# Mutations in a minibinder against an archaeal (p)ppGpp synthetase/hydrolase

The target is an archaeal bifunctional (p)ppGpp synthetase/guanosine-3',5'-bis(diphosphate) 3'-pyrophosphohydrolase, or possibly one domain of it. The site is a largely helical surface where a hydrophobic patch is bordered by charged and polar side chains.

Target sequence: MQIIESAELFAKERYVGRTRNDDTSYLDHLKGVVNRLKNIGMSDQEVLAAAWLHGIIEETNTTFDEIDKRFGSRIAVLVLASHKDKNLPRDKIEKQYIKQLKESPIEAKIIELCNISTNLKDLKNSTWSKTKKIKQIKKNLYYLSTIKSELSSNKIQYPGIQNIINGINEAISTHGQRPIVL

Starting minibinder, 63 residues: SRDDAGNAFFEEALLRWLRSGSPDALERLKAVFPRVPPNPIAEAYANGEIDLDEAEERIARAR

The two are predicted to dock like this:
Amino acid sequence: MQIIESAELFAKERYVGRTRNDDTSYLDHLKGVVNRLKNIGMSDQEVLAAAWLHGIIEETNTTFDEIDKRFGSRIAVLVLASHKDKNLPRDKIEKQYIKQLKESPIEAKIIELCNISTNLKDLKNSTWSKTKKIKQIKKNLYYLSTIKSELSSNKIQYPGIQNIINGINEAISTHGQRPIVL
Amino acid sequence: SRDDAGNAFFEEALLRWLRSGSPDALERLKAVFPRVPPNPIAEAYANGEIDLDEAEERIARAR
């Protein structure tokens, strides 16, 4: 079984009976992230596998050590990129996440770009209020601003980055947000 | 300062491996991310200059 298929099956098992806070499906979200990565031109099988496991440490009882043993260390470290340290004071959780994202390798940044795009395009399916949707949009755009320069520097290697940005701009235009320019 | 303490992305993985008793945490990280930036805390631990408790304390202070 290919590593990507193993990661998909593992995520399916761990998310049984769980829904996201906006009542949308975890698995549909992860599939959206993986499809966007493929559309960017990401062929690295370990990066695609890590995307299937995006957020799983935070959202389930899955541990870093378990992912390391089952999928290997590169996948485990890439999955950890989505981890927010909830042991920090609440005001520092986001600050630490931003620092972690800013300092992450390009592969982790591209996973987060695809996660941001999926979050923003899925807002139409969300049960959240308009106010909460705007707050979520601003948070995701702030994360994007942190990685924007390195994404721009890598457009030749990953030609679909601009297509993902175009999709984000389409999604946020209906909420009064100005377009993102790389 | 926290910027002088190392790279926040890789420190979390190093900490988790150190807590799990992996003696080769830095070597494992370099094997999978060859361009990993220097991490003074991980280097000090690998060189025997500090123990696990001190490494954890320094990582916590850097956050």

All structures and outcomes here are computed predictions, without experimental confirmation.

The target's patch includes Phe64, Val77, Leu78, Leu80, Ala81 and Pro105, with Asp68, His83, Asp85, Lys99 and Glu103 around it. The binder meets it mainly through its first two helices and nearby loops. Below, residues numbered up to 63 are the binder's, and higher numbers are the target's. Each mutant is made from, and compared with, the best design so far, called the parent.

## Arg63Tyr

The binder's C-terminal Arg63 forms a salt bridge with target Asp85 and rests against Gln96. With tyrosine here, predicted binding is worse than the parent's. The mutant has no reliable modelled placement, but a neutral ring cannot make the salt bridge, which may explain the loss.

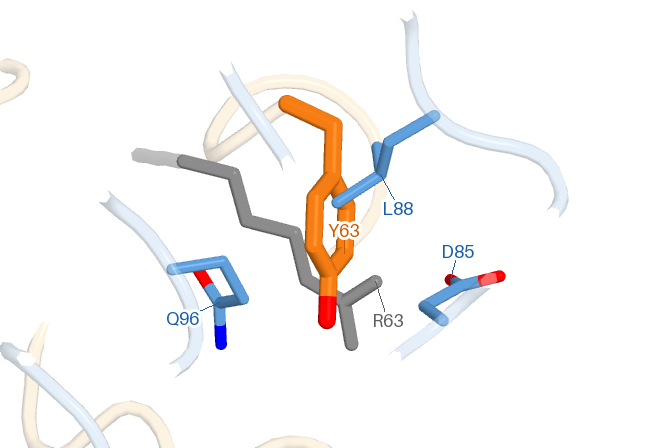
Arg63Tyr, with the old side chain in gray, the new one in orange, and target Asp85, Leu88 and Gln96 in blue. Throughout, dashed lines are the polar contacts of just the one model drawn; the text goes by what most predictions agree on, which may be fewer bonds.

## Ala8Arg

Ala8, in helix 1, lies against target Lys99, and its backbone hydrogen-bonds to Glu103. Were the binder to take on arginine, the expected result would be a loss of binding. The binding geometry becomes uncertain, perhaps because a long side chain does not fit where the backbone comes so close to the target.

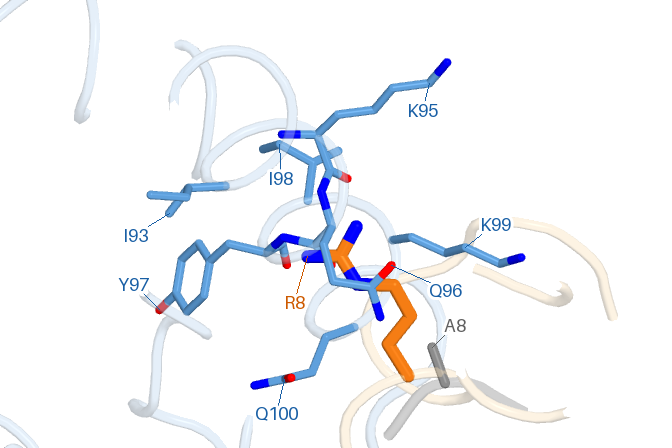
Ala8Arg laid onto the parent's pose, with target residues including Gln96, Lys99 and Gln100.

## Ser20Thr

Ser20, further along helix 1, only grazes target Asp65. After mutation to threonine, the binder shows a large gain in predicted affinity, and this mutant becomes the parent. Thr20 makes no persistent target contact, although binder Glu12 now leans on target His83. The effect may be indirect, as the contacts do not explain its size.

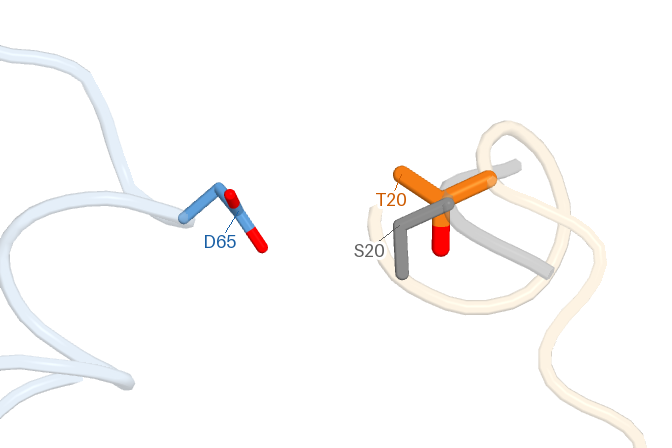
Ser20Thr, with target Asp65.

## Ala8Tyr

In the new parent, Ala8 touches target Lys99 and Gln100 and keeps its backbone bond to Glu103. With tyrosine, predicted affinity worsens sharply. No dependable pose emerges. Tyrosine is uncharged, which points to bulk as the problem it shares with arginine.

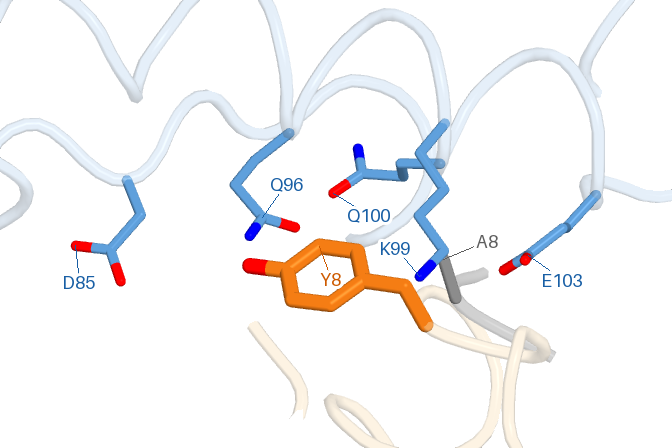
Ala8Tyr, with target Asp85, Gln96, Lys99, Gln100 and Glu103.

## Gly6Asn

Gly6, in the loop before helix 1, brushes target Glu103. The asparagine mutant is predicted to bind more loosely than the parent. Asn6 makes only marginal contact with Lys99 and Glu103, which explains little. The loop may prefer glycine's backbone freedom.

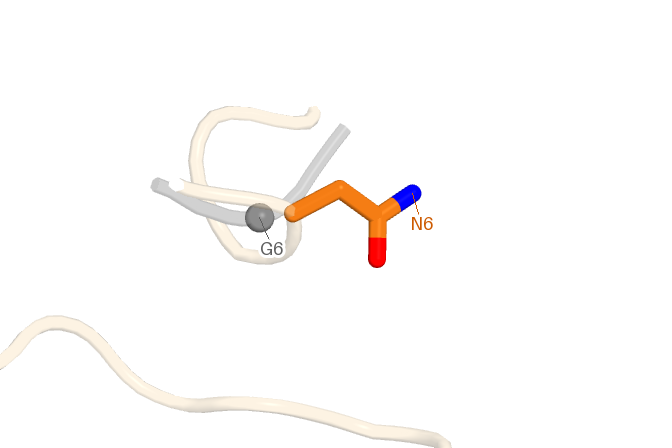
Gly6Asn, with no target residue near enough to be drawn.

## Ala8Glu

Glutamate puts a negative charge where Ala8 meets target Lys99, Gln100 and Glu103. Against the parent, predicted binding is far worse, and the binder cannot be placed with confidence. Positive, aromatic and negative replacements all lose, so limited room is the simplest reading.

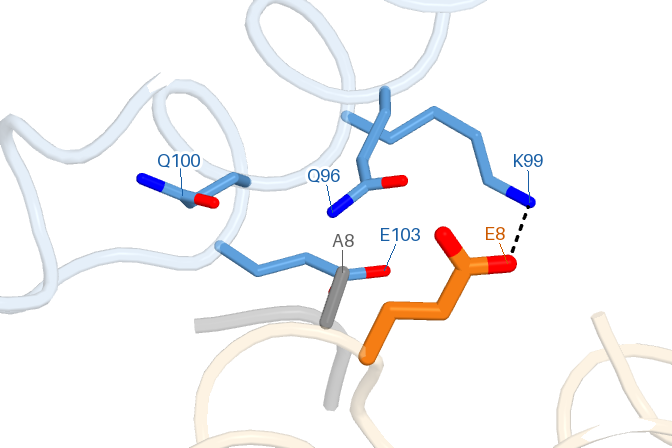
Ala8Glu, with target Gln96, Lys99, Gln100 and Glu103.

## Phe33Leu

Phe33, in the loop after helix 2, nestles among target Arg74, Val77, Leu78 and Pro105. Were leucine to replace it, the predicted result would be a large loss of binding. The mutant's pose is unresolved. Leucine is still hydrophobic, but probably covers less of this surface than the ring does.

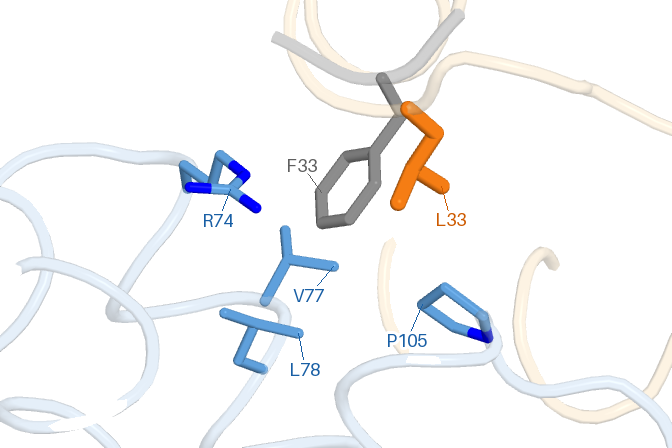
Phe33Leu, with target Arg74, Val77, Leu78 and Pro105.

## Arg63Lys

Arg63 still pairs with target Asp85 and contacts Gln96. After the change to lysine, the binder shows a gain in computed affinity, and the mutation joins Ser20Thr in the parent. Lys63 keeps both interactions and also lies against target Leu88. Its flexible chain plausibly adds hydrophobic contact while preserving the charge pair.

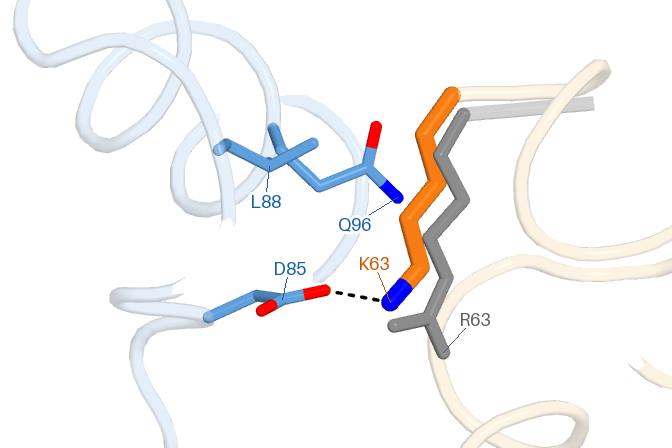
Arg63Lys, with target Asp85, Leu88 and Gln96.

## Phe9Asn

Phe9 reaches from helix 1 into a pocket of target Val77, Ala81, Gln100, Ser104, Pro105 and Ala108. With asparagine, predicted affinity drops steeply. No well-defined complex results. A small polar amide would likely leave this largely nonpolar pocket underfilled and be costly to bury.

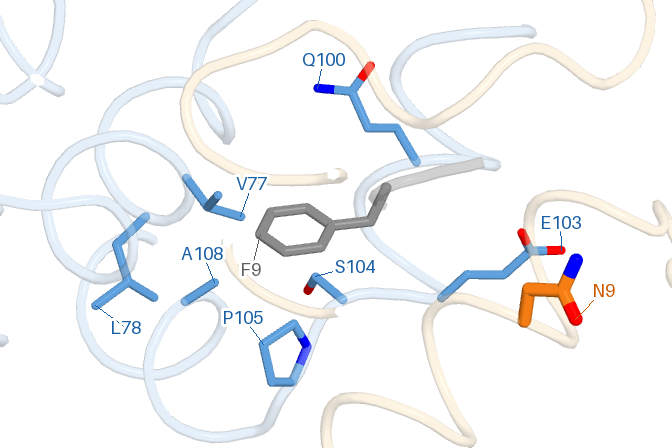
Phe9Asn laid onto the parent's pose, with target residues including Val77, Ser104, Pro105 and Ala108.

## Phe9Ile

Isoleucine offers the same pocket a branched aliphatic group in place of the Phe9 ring. This mutant is expected to bind much more loosely than the parent. Its placement is again uncertain. Hydrophobicity alone appears insufficient, so the ring's reach and flat shape probably matter.

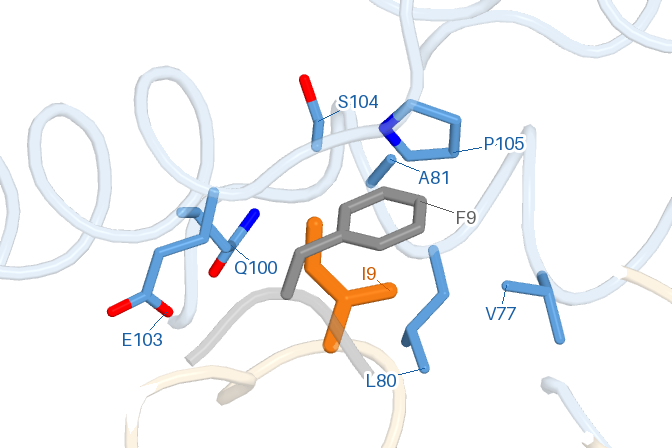
Phe9Ile, with target residues including Val77, Ala81, Gln100 and Pro105.

## Lys63Asn

Lys63 bridges to target Asp85 and touches Leu88 and Gln96. With asparagine, computed binding is far worse than the parent's. Asn63 merely skims Gln96. Binder Glu12 also loses its hydrogen bond and packing with target His83, which bonds to binder Arg16 instead. Taken with tyrosine, this suggests that the position needs a long, positive side chain.

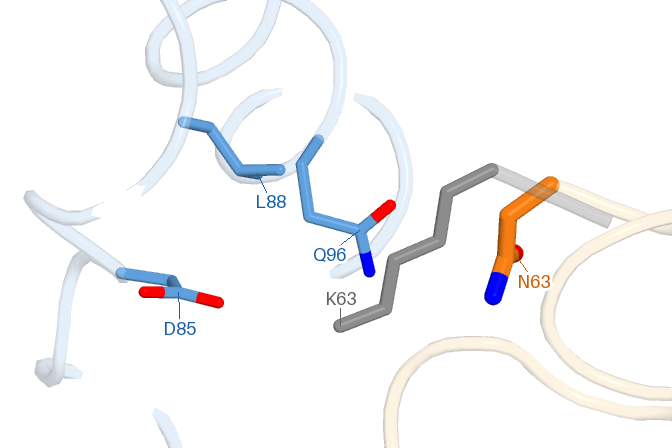
Lys63Asn, with target Asp85, Leu88 and Gln96.

## Arg16Leu

Arg16, in helix 1, lies across target Phe64 and Leu80. Were it to become leucine, a large loss of binding would be expected. Leu16 touches the same residues, but the hydrogen bond from binder Glu12 to target His83 disappears. Arginine may help position Glu12, one turn away, or offset its charge near target Asp85.

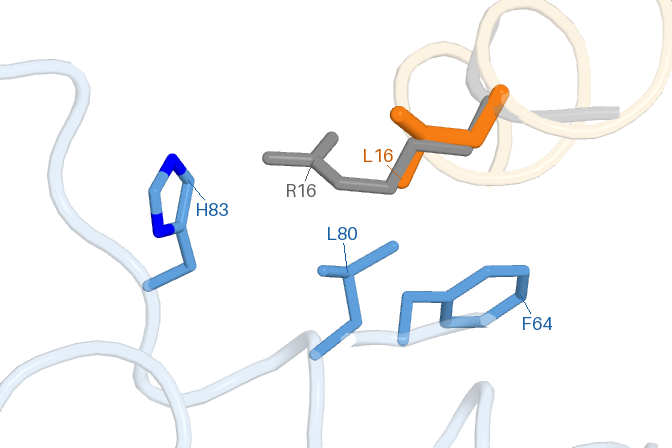
Arg16Leu, with target Phe64, Leu80 and His83.

## Ala62Leu

Ala62, in helix 4, makes glancing contact with target Lys99. After mutation to leucine, the binder shows a loss in predicted affinity. Leu62 only brushes Gln96 and Lys99, while binder Arg16 gains a hydrogen bond to His83. These contacts do not account for the loss.

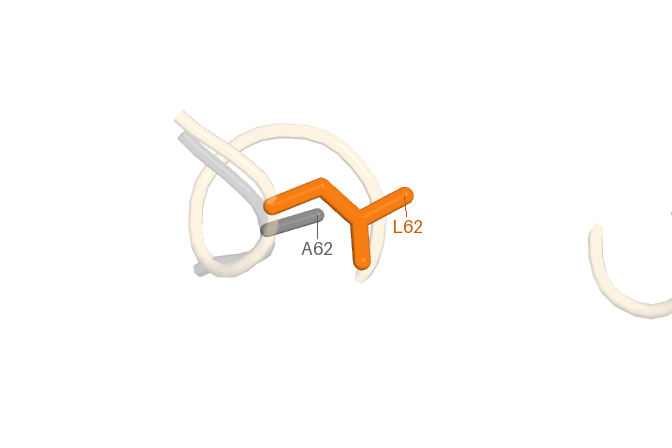
Ala62Leu, with no target residue close enough to be shown.

## Phe33Ile

Isoleucine replaces the Phe33 ring that meets target Arg74, Val77, Leu78 and Pro105. Modelled affinity worsens greatly, and no trustworthy pose remains. Like leucine, isoleucine probably lacks the breadth to span these residues.

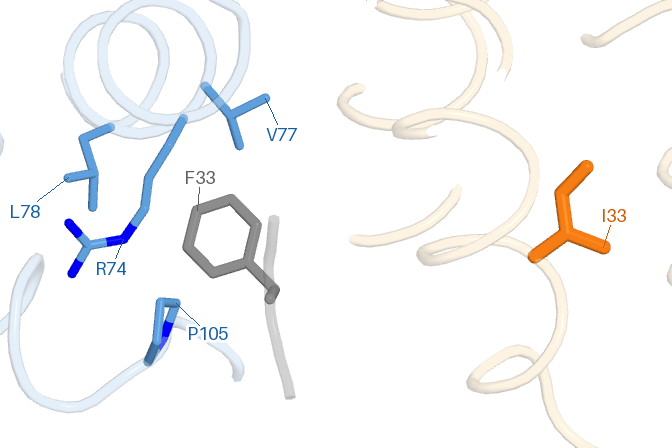
Phe33Ile laid onto the parent's pose, with target Arg74, Val77, Leu78 and Pro105.

## Phe33Leu in the Lys63 parent

Leucine again replaces Phe33, whose contacts are unchanged now that the parent carries Lys63. The mutant is predicted to bind far more loosely, again without a settled placement. The apparent need for the ring holds in both backgrounds.

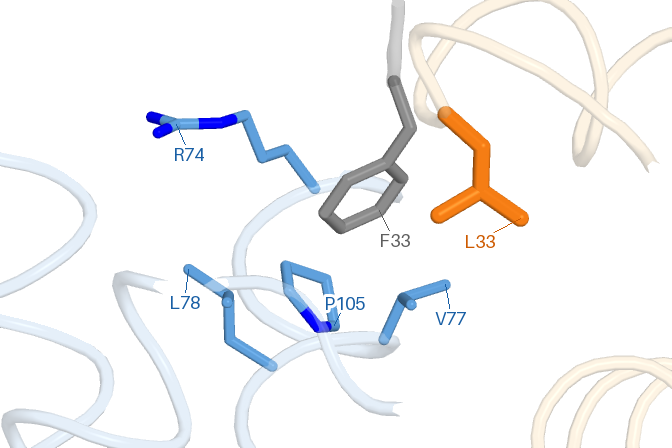
Phe33Leu, shown beside target Arg74, Val77, Leu78 and Pro105.

## Trp17Leu

Trp17, in helix 1, covers target Phe64, Ser73 and Val77 and hydrogen-bonds to Asp68. With leucine, predicted binding is far worse than the parent's. Leu17 retains only Phe64. Elsewhere, binder Phe9 trades Ala108 for Leu80 and a backbone bond to Glu103, Thr20 meets Phe64, and Glu12 loses its hold on His83. The indole seems to provide both broad packing and a polar anchor that keeps the helix seated.

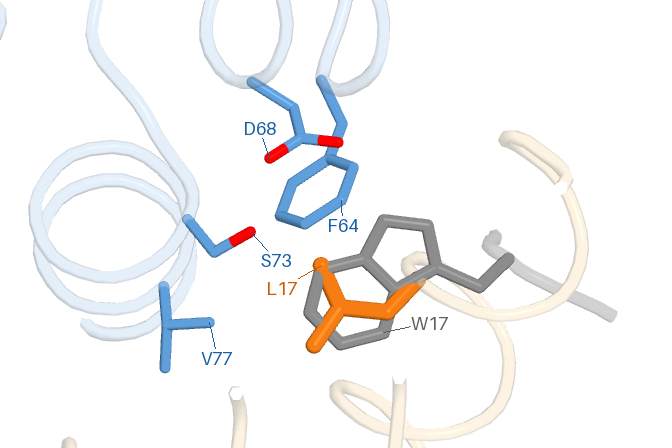
Trp17Leu, with target Phe64, Asp68, Ser73 and Val77.

## Phe10Trp

Phe10, in helix 1, scarcely reaches target Val77. Were the binder to carry tryptophan here, the computed result would be a large loss of binding. The pose is too uncertain to show why. The larger ring might disturb the binder's own packing or crowd the interface.

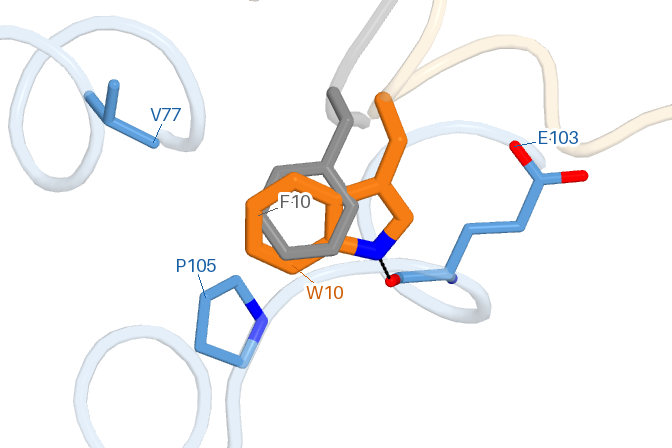
Phe10Trp, with target Val77, Glu103 and Pro105.

## Val32Asp

Val32, in helix 2, sits against target Ser73 and Arg74. After mutation to aspartate, the binder shows a large loss in predicted affinity and no reliable pose. Although Arg74 offers an opposite charge, lost nonpolar contact and the cost of partly burying a carboxylate may outweigh any attraction.

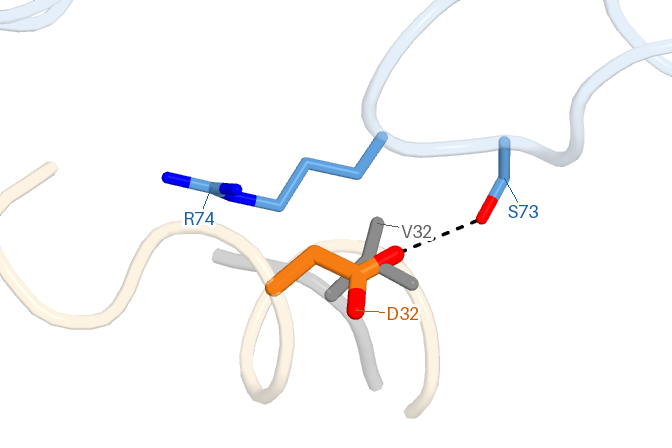
Val32Asp, with target Ser73 and Arg74.

## Ser20Thr/Arg63Lys

The best design overall carries Ser20Thr/Arg63Lys. It is predicted to bind far better than the starting design, through a confidently modelled interface.

Final sequence: SRDDAGNAFFEEALLRWLRTGSPDALERLKAVFPRVPPNPIAEAYANGEIDLDEAEERIARAK

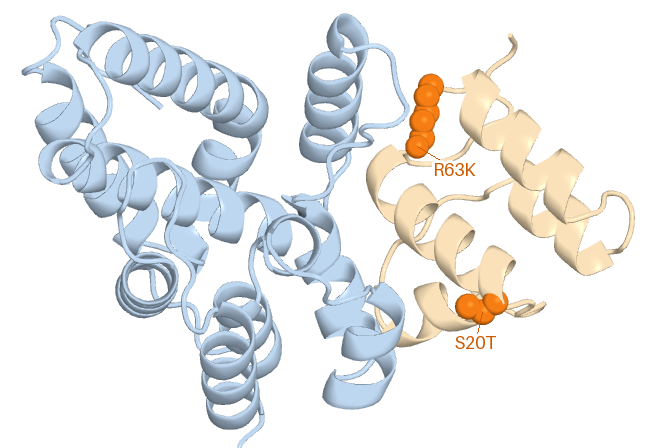
The whole final complex, with the target in pale blue, the binder in pale orange, and the Ser20Thr/Arg63Lys side chains as orange spheres.

## What this target wants from a binder

The predictions favor an aromatic core on the binder: Phe9 in the pocket by target Ala81 and Pro105, Phe33 over Val77 and Leu78, and Trp17 against Phe64 with a hydrogen bond to Asp68. Beside this core, they favor a small alanine at position 8 and a nonpolar valine at 32.

At the rim, they favor a positive side chain at 63 to pair with target Asp85, with lysine ahead of arginine. Arginine is preferred to leucine at 16, and threonine to serine at 20, though the reason for the latter is unclear. Binder Glu12 and Arg28 also contact target His83 and Asp68, respectively, but no mutant tests them directly.

The changes to avoid are smaller replacements for the core rings, bulk at position 8, an acid at 32, and loss of positive charge at 16 or 63. Light contact does not make a position free to vary, since larger side chains at 6, 10 and 62 all lower predicted binding.